A phenylalanine on a helix marks the site: a broad, greasy aromatic ring with an aspartate close by, so a binder here has to satisfy oil and charge within a few residues. The target is the PilN domain-containing protein from Thermoclostridium stercorarium. PilN proteins belong to the machinery that builds type IV pili.

Target sequence: MKKKLSDEKYNEVRAVKAQLASITGKVSSKKAIINAIETQNVPASQILLTVQNALPSGCFLNSVNYNGKSVTIKGIAESSFIAVDYMANLGRLKIFDTVNYSLSIEESQSDVEFTLNYTLKSQGGAN

The binder is a nanobody, and its residues are numbered sequentially along the chain shown.

Starting binder: EVQLVESGGGLVQAGGSLRLSCVASGIIIEDHMMAWYRQPPGNERDWVATIKEEVRVYADSVKGRFTVSRDNAKNTLYLQMNSLEPEDTATYYCWDRKYNIWGQGTLVTVSS

Predicted complex (target, then binder):
């Protein structure tokens, strides 16, 4: 399945907004996202920054969609190994529950398209 | 010496199950990106599944039927294969990305 150009434009807009928001540096963004999850108040700009900062070399985002609990990430990686490295980087953040994914892996292709569906970890609810 | 040794292959009826093991020696495989591949008779080697840390990804043809896992205490990679079909017949190989080493393979034959 080929990605659509409209997905690319959405990703570009989100990336620009995140950059313009000028968060206090890459190091503090991980702390901010964890705190936002704990308070169940996670803004889209923090999600976008968080998933962008996890990108390895050779991995590119087409779109990031966030509805308050679920994060859908679509992109392209130069190999399946790079896509798995990206997923491992996201897993190390310890802010997501299980992933539901699709990978388009062909032996003769140089690029792998991926769709990753994450759910943000919920705080242990009030007892 | 660094080695990967697969085992657990054999003859099984369609619909059956097998569990393959890949024991590593000379290296510690915890957190390594590792994969299972298979080579059907007369065909090229095909990717089956990859594991890195808690990430597990599968080829579409085996999703829902195969599960890759790792036991760090035993330094062993596993492939649980359920609902086997004749097209799953192949020699199965484990692979470690960090050292770019392969096992010698274990043959799985699924009969109808």
């Amino acid at each position: 399945m080929k990605k659509k150009l409209s997905d690319e434009k959405y990703n570009e807009v989100r990336a620009v907004k995140a950059q313009l928001a000028s968060i206090t540096g890459k190091v503090s963004s991980k702390k901010a996202i964890i705190n936002a999850i704990e308070t169940q108040n996670v803004p889209a700009s923090q999600i976008l920054l968080t998933v962008q900062n996890a990108l390895p070399s050779g991995c590119f985002l087409n779109s990031v969609n966030y509805n308050g609990k679920s994060v859908t990430i679509k992109g392209i990686a130069e190999s399946s190994f790079i896509a798995v490295d990206y997923m491992a980087n996201l897993g190390r953040l310890k802010i997501f529950d299980t992933v539901n994914y699709s990978l388009s892996i062909e032996e003769s292709q140089s690029d792998v398209e991926f769709t990753l569906n994450y759910t943000l970890k919920s705080q242990g609810g009030a007892n | 010496e660094v080695q990967l040794v697969e085992s657990g292959g054999g003859l099984v009826q369609a619909g059956g199950s097998l569990r393959l093991s890949c024991v590593a020696s000379g290296i510690i495989i915890e957190d390594h990106m590792m994969a299972w591949y298979r080579q059907p008779p007369g065909n090229e080697r095909d990717w089956v599944a990859t594991i890195k840390e808690e990430v597990r990804v599968y080829a579409d043809s085996v999703k829902g039927r195969f599960t890759v896992s790792r036991d760090n205490a035993k330094n062993t990679l596993y492939l649980q294969m359920n609902s086997l079909e004749p097209e799953d017949t192949a020699t199965y190989y484990c692979w470690d990305r960090k050292y770019n080493i392969w096992g010698q393979g274990t043959l799985v034959t699924v009969s109808s």

The phenylalanine is Phe81 of the target. Val84, Asp85, Ala88 and Arg92 follow along the helix, with Met87 beside them, and strand residues Tyr101 and Leu103 form a second, mostly greasy patch. In the starting model, the binder's CDR1 reaches Phe81 and Val84 through Met33. Its CDR2 covers the most ground: Thr50, Lys52, Glu53, Val55 and Val57 spread over the helix and onto the strands. From CDR3, Trp95 and Arg97 both meet Phe81, and Arg97 also pairs with Asp85.

All structures and binding outcomes in these pages come from a structure prediction model; nothing here is measured. Each round applies its swaps to the current lead, and a variant takes over only if it is predicted to bind better.

## Round 1: positions 33 and 50

Two swaps go in together: methionine 33 to glutamine in CDR1, and threonine 50 to glutamine at the start of CDR2. Met33 lies against the target's Phe81 and Val84; Thr50 touches only Val84.

The double swap, applied to this binder, is predicted to yield a tighter binder of the target. It becomes the current lead.

Gln33 keeps both greasy neighbors and adds side-chain hydrogen bonds to Asp85 and to the backbone of Phe81. Gln50 hydrogen-bonds to Ser80 and rests on Phe81. A likely reason is that the amides give polar partners to a polar edge of the site, though this round can't divide the credit between them.

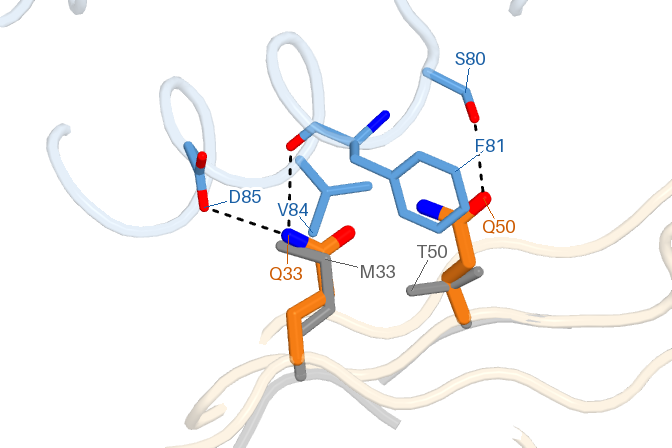
Methionine 33 to glutamine and threonine 50 to glutamine, near target Ser80, Phe81, Val84 and Asp85; the old side chains are gray, the new ones orange and the target's residues blue. Here and below, any dashes link polar atoms that lie close in one sampled model; the description keeps to bonds found in a majority of the models.

## Round 2: position 57

The swap is valine 57 to serine, late in CDR2. Val57 sits among the target's Val84, Met87, Tyr101 and Leu103, bridging helix and strands.

Valine 57 to serine is predicted to lower binding. The current lead stays.

Ser57 keeps only a faint touch on Val84. Elsewhere, Gln33 loses Val84 and its hydrogen bond to Asp85, and the backbone bond from Tyr58 to target Tyr101 disappears, while binder residues Ala35 and Tyr37 pick up Phe81. Serine is small and polar, so it probably fills a greasy pocket poorly.

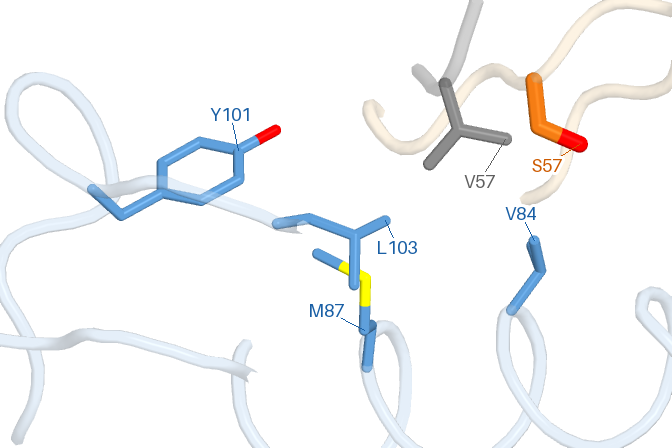
Valine 57 to serine, with target Val84, Met87, Tyr101 and Leu103.

## Round 3: position 52

The swap is lysine 52 to glycine, in CDR2. Lys52 forms a salt bridge with the target's Asp85 and lies on Ala88, but its positive charge is also close to the target's Arg92.

Of the two, the current lead and the glycine variant, the better predicted binder is the current lead, by a wide margin. Lys52 stays.

The model doesn't settle on a placement it trusts, so there are no new contacts to read. Glycine has no side chain, and presumably can replace neither the salt bridge nor the contact with Ala88.

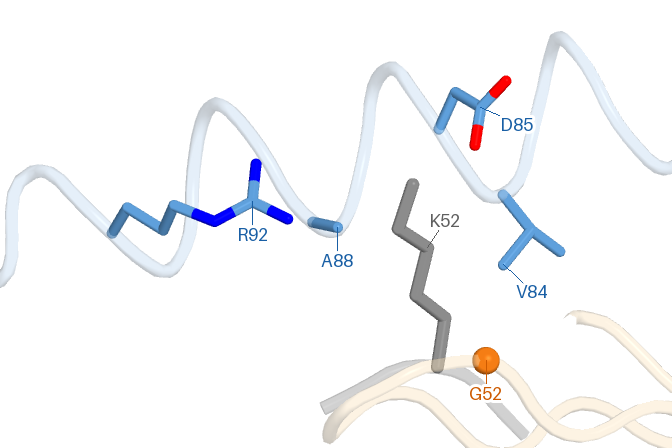
Lysine 52 to glycine, with target Val84, Asp85, Ala88 and Arg92.

## Round 4: position 33

The swap is glutamine 33 to methionine, in CDR1, with Gln50 left in place. Gln33 hydrogen-bonds to Asp85 and to the backbone of Phe81, and rests on Phe81 and Val84.

What the methionine variant is predicted to do to binding, relative to the current lead, is reduce it greatly. Gln33 stays.

Again the predicted pose is too uncertain to interpret. Methionine is greasy and of similar length, but it lacks the amide, so the lost hydrogen bonds are the likely cost. This round also isolates position 33: with Gln50 present, glutamine is strongly favored over methionine.

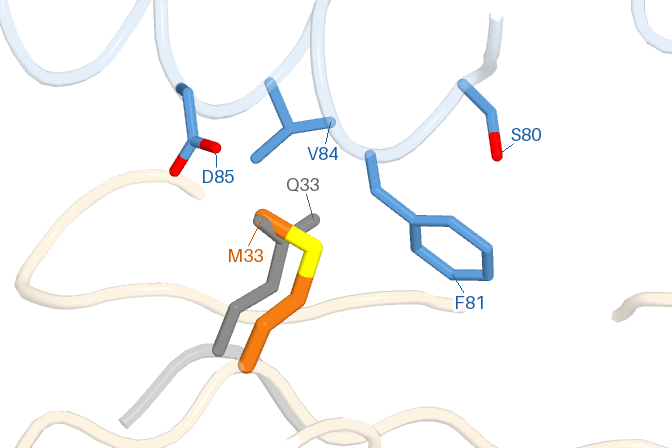
Glutamine 33 to methionine, with target Ser80, Phe81, Val84 and Asp85.

## Round 5: position 33

The swap is glutamine 33 to alanine. The same contacts are at stake: the hydrogen bonds to Asp85 and the Phe81 backbone, and the packing against Phe81 and Val84.

Predicted affinity for the alanine variant goes down. The current lead holds.

Ala33 makes no lasting contact with the target. Its side chain is probably too short to reach what glutamine reaches, and it has no polar group to offer.

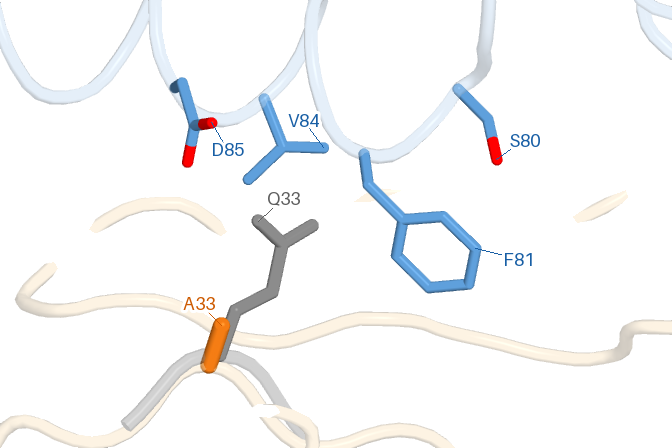
Glutamine 33 to alanine, with target Ser80, Phe81, Val84 and Asp85.

## Round 6: position 55

The swap is valine 55 to glutamine, in the middle of CDR2. Val55 nestles against the target's Val84, Met87 and Ala88.

Against the target, the glutamine variant is predicted to perform far worse than the current lead. Val55 stays.

No trustworthy pose emerges, so the new contacts are unknown. All three neighbors are nonpolar, and a likely reason is that a polar amide gains nothing there to pay for losing water.

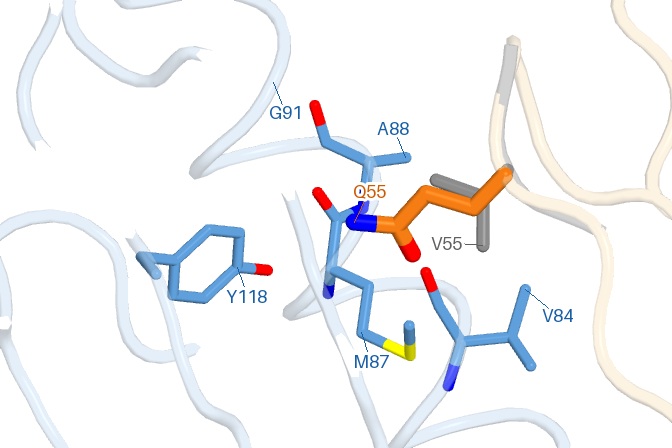
Valine 55 to glutamine, the variant laid onto the earlier design's pose, with target Val84, Met87, Ala88, Gly91 and Tyr118.

## Round 7: positions 50 and 57

Two CDR2 swaps come together: glutamine 50 to valine and valine 57 to alanine. Gln50 hydrogen-bonds to Ser80 and rests on Phe81; Val57 touches Val84, Met87, Tyr101 and Leu103.

The pair, applied to this binder, is predicted to yield a much looser binder of the target. Neither swap is kept.

Val50 sits against Phe81 and Val84 but loses the bond to Ser80. Ala57 only grazes Val84, Leu103 and Ile105. Both losses could matter, the polar one at 50 and the greasy one at 57, and this round can't separate them.

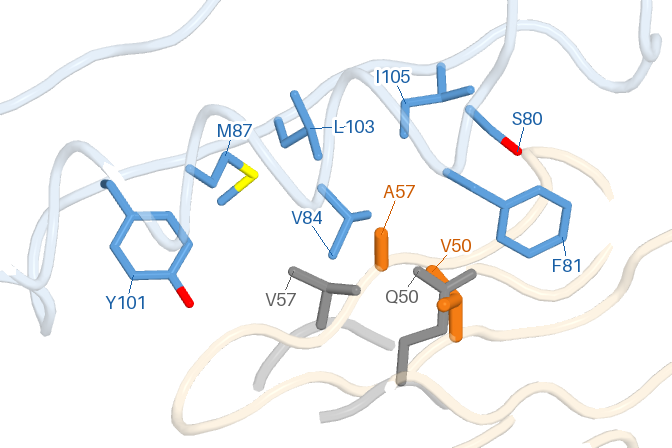
Valine 57 to alanine and glutamine 50 to valine, with target Ser80, Phe81, Val84, Met87, Tyr101, Leu103 and Ile105.

## Round 8: position 55

The swap is valine 55 to serine, at the CDR2 spot that meets Val84, Met87 and Ala88 on the target's helix.

Valine 55 to serine is predicted to lower binding sharply. The current lead is unchanged.

Once more the model commits to no clear pose. Serine is smaller than valine as well as polar, so it likely gives up greasy contact with the helix.

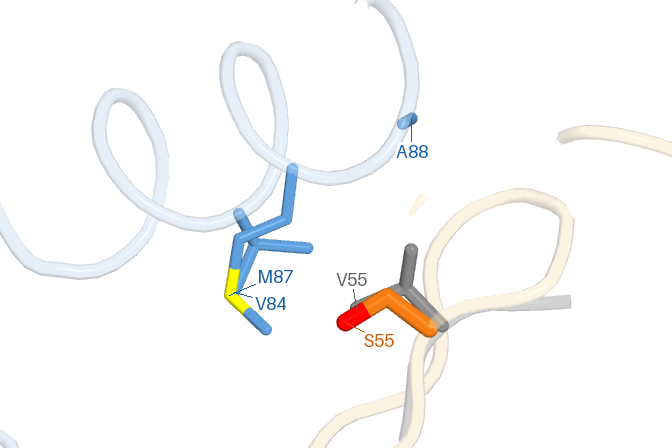
Valine 55 to serine, the variant laid onto the earlier design's pose, with target Val84, Met87 and Ala88.

## Round 9: position 52

The swap is lysine 52 to tyrosine. Lys52 still holds its salt bridge with Asp85 and its contact with Ala88, with Arg92's like charge close by.

Of the two, the current lead and the tyrosine variant, the better predicted binder is the variant. Tyr52 is carried forward.

Tyr52 lies on Val84 and Ala88. Gln50 gains a hydrogen bond to the backbone of Ser80 and Lys63 one to the backbone of Tyr101, while Val57 lets go of Val84. Giving up a salt bridge looks costly, but the aromatic ring probably repays it with greasy contact, and the like charge near Arg92 is gone.

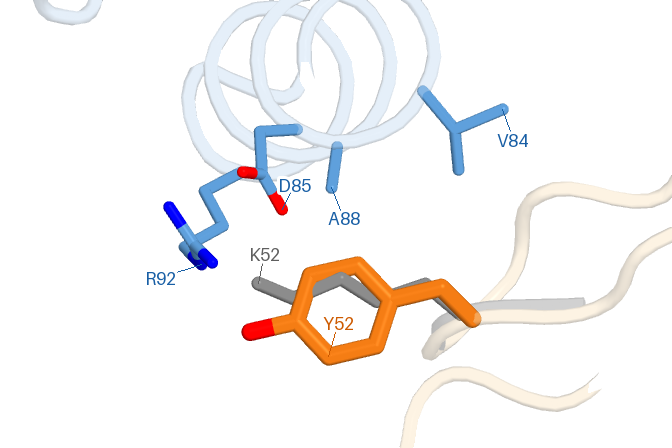
Lysine 52 to tyrosine, with target Val84, Asp85, Ala88 and Arg92.

## Round 10: positions 53 and 57

Two CDR2 swaps arrive together: glutamate 53 to aspartate and valine 57 to leucine. Glu53 forms a salt bridge with the target's Arg92; Val57 now touches Met87, Tyr101 and Leu103.

What the double variant is predicted to do to binding, relative to the current lead, is reduce it. Both swaps are dropped.

Asp53 keeps the salt bridge and adds contact with Ala88. Leu57 meets Val84 but loses its three former neighbors, and the hydrogen bonds from Tyr58 and Lys63 to Tyr101 go too. The larger leucine may fit the spot poorly, but the shared round leaves that open.

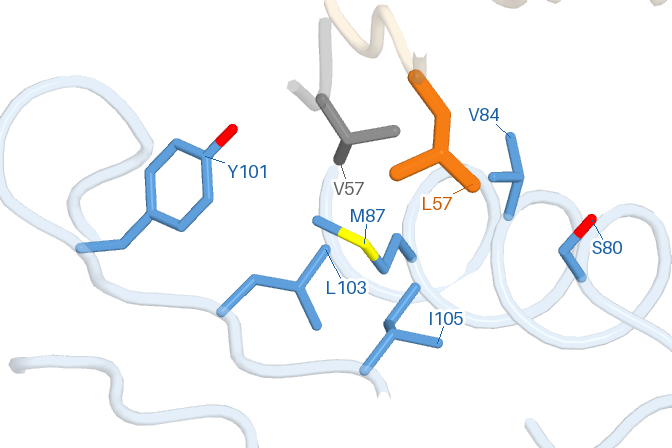
Valine 57 to leucine, with target Ser80, Val84, Met87, Tyr101, Leu103 and Ile105.

## Round 11: position 33

The swap is glutamine 33 to asparagine, which keeps the amide on a shorter side chain. Gln33 bonds to Asp85 and the Phe81 backbone and rests on Phe81 and Val84.

Predicted affinity for the asparagine variant goes down by a large step. Gln33 remains.

Asn33 holds on to Asp85 but loses Phe81 and Val84, and Gln50 drops its bond to the Ser80 backbone. The shorter reach is the likely problem.

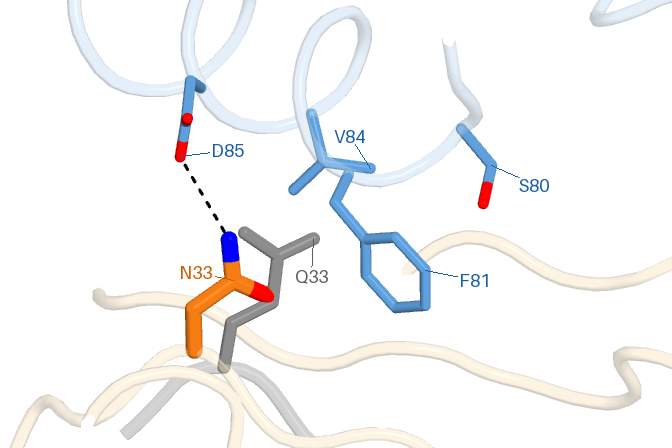
Glutamine 33 to asparagine, with target Ser80, Phe81, Val84 and Asp85.

## Round 12: position 54

The swap is glutamate 54 to tryptophan, in CDR2. Glu54 has no lasting contact with the target.

Against the target, the tryptophan variant is predicted to perform far worse than the current lead. Glu54 stays.

Yet Trp54 gathers many neighbors: Met87, Gly91, Thr98, Tyr101 and Tyr118. The contacts don't explain the drop; they do show that more touching need not mean better predicted binding.

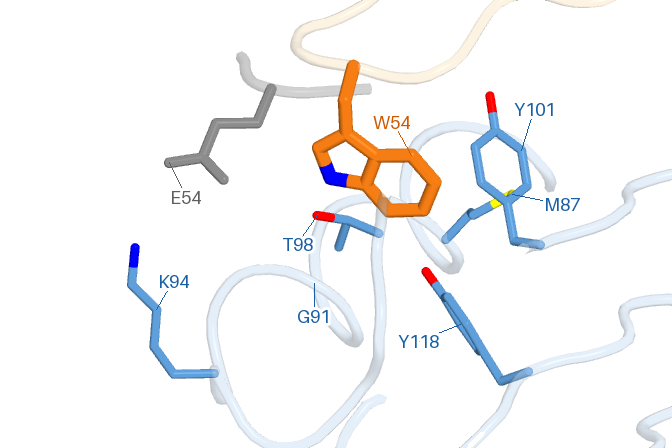
Glutamate 54 to tryptophan, with target Met87, Gly91, Lys94, Thr98, Tyr101 and Tyr118.

## Round 13: position 58

The swap is tyrosine 58 to asparagine, at the end of CDR2. Tyr58's recorded link to the target is a hydrogen bond from its own backbone to Tyr101.

The asparagine swap, applied to this binder, is predicted to yield a looser binder of the target. Tyr58 stays.

Asn58 makes the same backbone bond, so the contacts leave the loss unexplained. The side chain evidently matters to the prediction in some way they don't reveal.

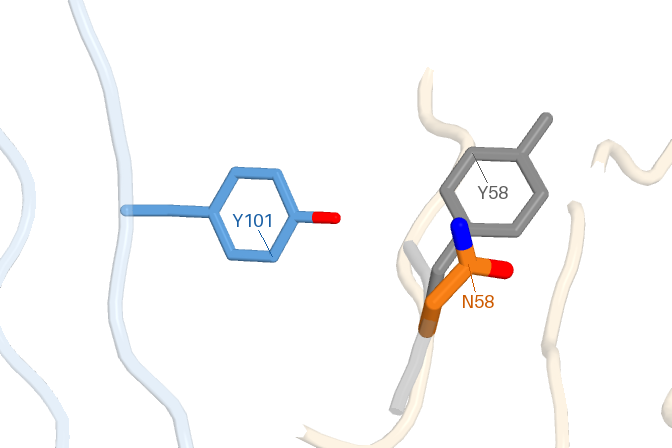
Tyrosine 58 to asparagine, with target Tyr101.

## Round 14: positions 33 and 97

Two swaps share this round: glutamine 33 to glycine in CDR1 and arginine 97 to histidine in CDR3. Gln33 has its hydrogen bonds and its greasy contacts; Arg97 rests on Phe81 and forms a salt bridge with Asp85.

Together, the swaps are predicted to lower binding by a large amount. The current lead stands.

Gly33 just brushes Phe81. His97 still rests on Phe81 but no longer pairs with Asp85. Both changes strip away polar contact with Asp85, a plausible cause, though the share owed to each is unknown.

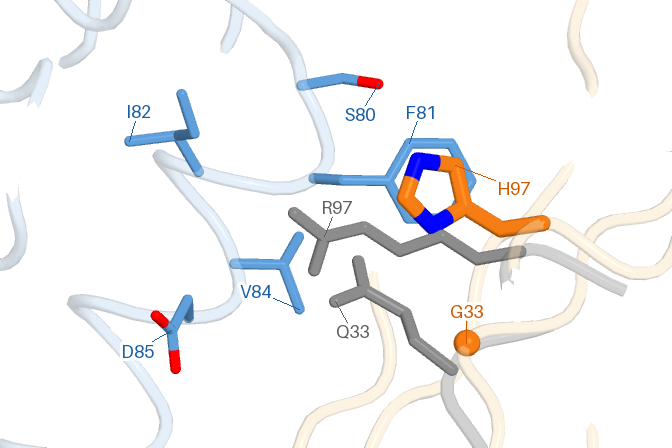
Glutamine 33 to glycine and arginine 97 to histidine, with target Ser80, Phe81, Ile82, Val84 and Asp85.

## Round 15: positions 33 and 52

The two swaps are glutamine 33 to threonine and tyrosine 52 to phenylalanine. Gln33 serves Phe81, Val84 and Asp85; Tyr52 lies on Val84 and Ala88.

Of the two, the current lead and the double variant, the better predicted binder is the current lead, by a wide margin. Neither swap is kept.

Thr33 touches only Phe81, and both of glutamine's hydrogen bonds are gone. Phe52 covers the same two residues as Tyr52. Val57 regains Val84, while Lys63 loses the Tyr101 backbone. The loss at 33 is the likelier culprit, but phenylalanine 52 isn't tested alone.

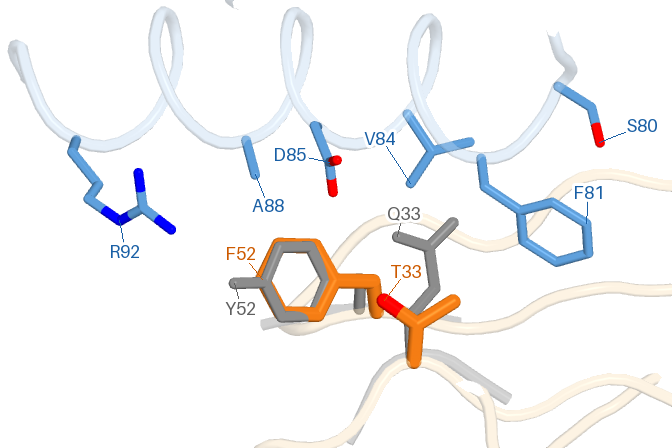
Tyrosine 52 to phenylalanine and glutamine 33 to threonine, with target Ser80, Phe81, Val84, Asp85, Ala88 and Arg92.

## Round 16: position 95

The swap is tryptophan 95 to phenylalanine, in CDR3. Trp95 rests on the target's Phe81.

What the phenylalanine variant is predicted to do to binding, relative to the current lead, is improve it. Phe95 is carried forward.

Phe95 meets the same Phe81, so the contacts don't account for the gain. A smaller ring may simply fit more easily while staying aromatic.

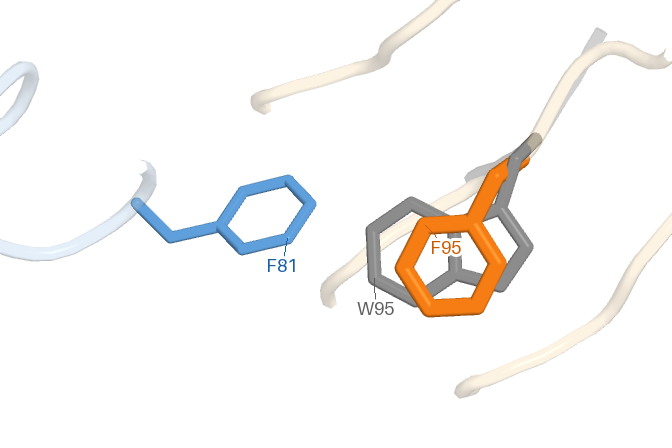
Tryptophan 95 to phenylalanine, with target Phe81.

## The best design and what the site wants

The overall best is the round 16 variant, which differs from the start by Gln33, Gln50, Tyr52 and Phe95. It is predicted to bind far better than the starting binder.

Final binder: EVQLVESGGGLVQAGGSLRLSCVASGIIIEDHQMAWYRQPPGNERDWVAQIYEEVRVYADSVKGRFTVSRDNAKNTLYLQMNSLEPEDTATYYCFDRKYNIWGQGTLVTVSS

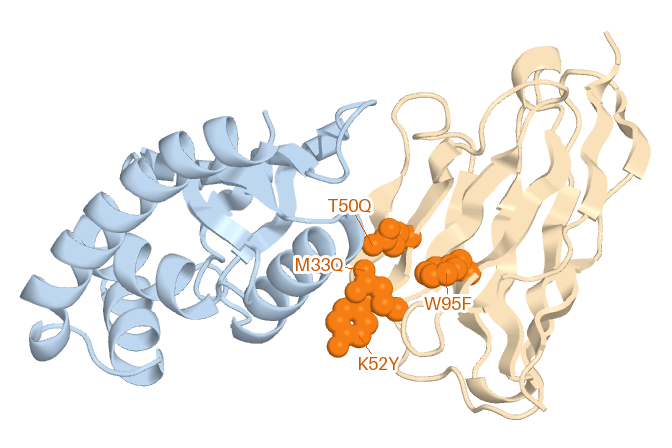
The whole final complex, target pale blue and binder pale orange, with the side chains that differ from the start as orange spheres.

The predictions favor a binder that pairs greasy contact with well-placed polar groups. Position 33 is the clearest case. It wants glutamine, long enough to rest on Phe81 and Val84 and polar enough to bond with Asp85. Methionine, alanine and asparagine each fall short alone, and glycine and threonine do so in company. Glutamine at 50 fits beside Ser80, but it is never tested on its own.

Position 52 favors a broad aromatic surface over Val84 and Ala88: tyrosine is predicted to beat lysine, and glycine does badly. Position 55 wants a greasy side chain such as valine against Val84, Met87 and Ala88, and both polar replacements are costly. Valine is also the best choice seen at 57, facing Met87, Tyr101 and Leu103. Serine is worse there, while the evidence against alanine and leucine is clouded by partner swaps.

In CDR3, phenylalanine at 95 is preferred to tryptophan against Phe81. Arg97 is worth keeping for its salt bridge with Asp85, as is an acid at 53 for Arg92, though neither is tested alone. Tyrosine at 58 is favored for reasons the contacts don't show. The things to avoid are polar side chains facing the greasy helix, short ones at 33, and a bulky tryptophan at 54, however many contacts it makes.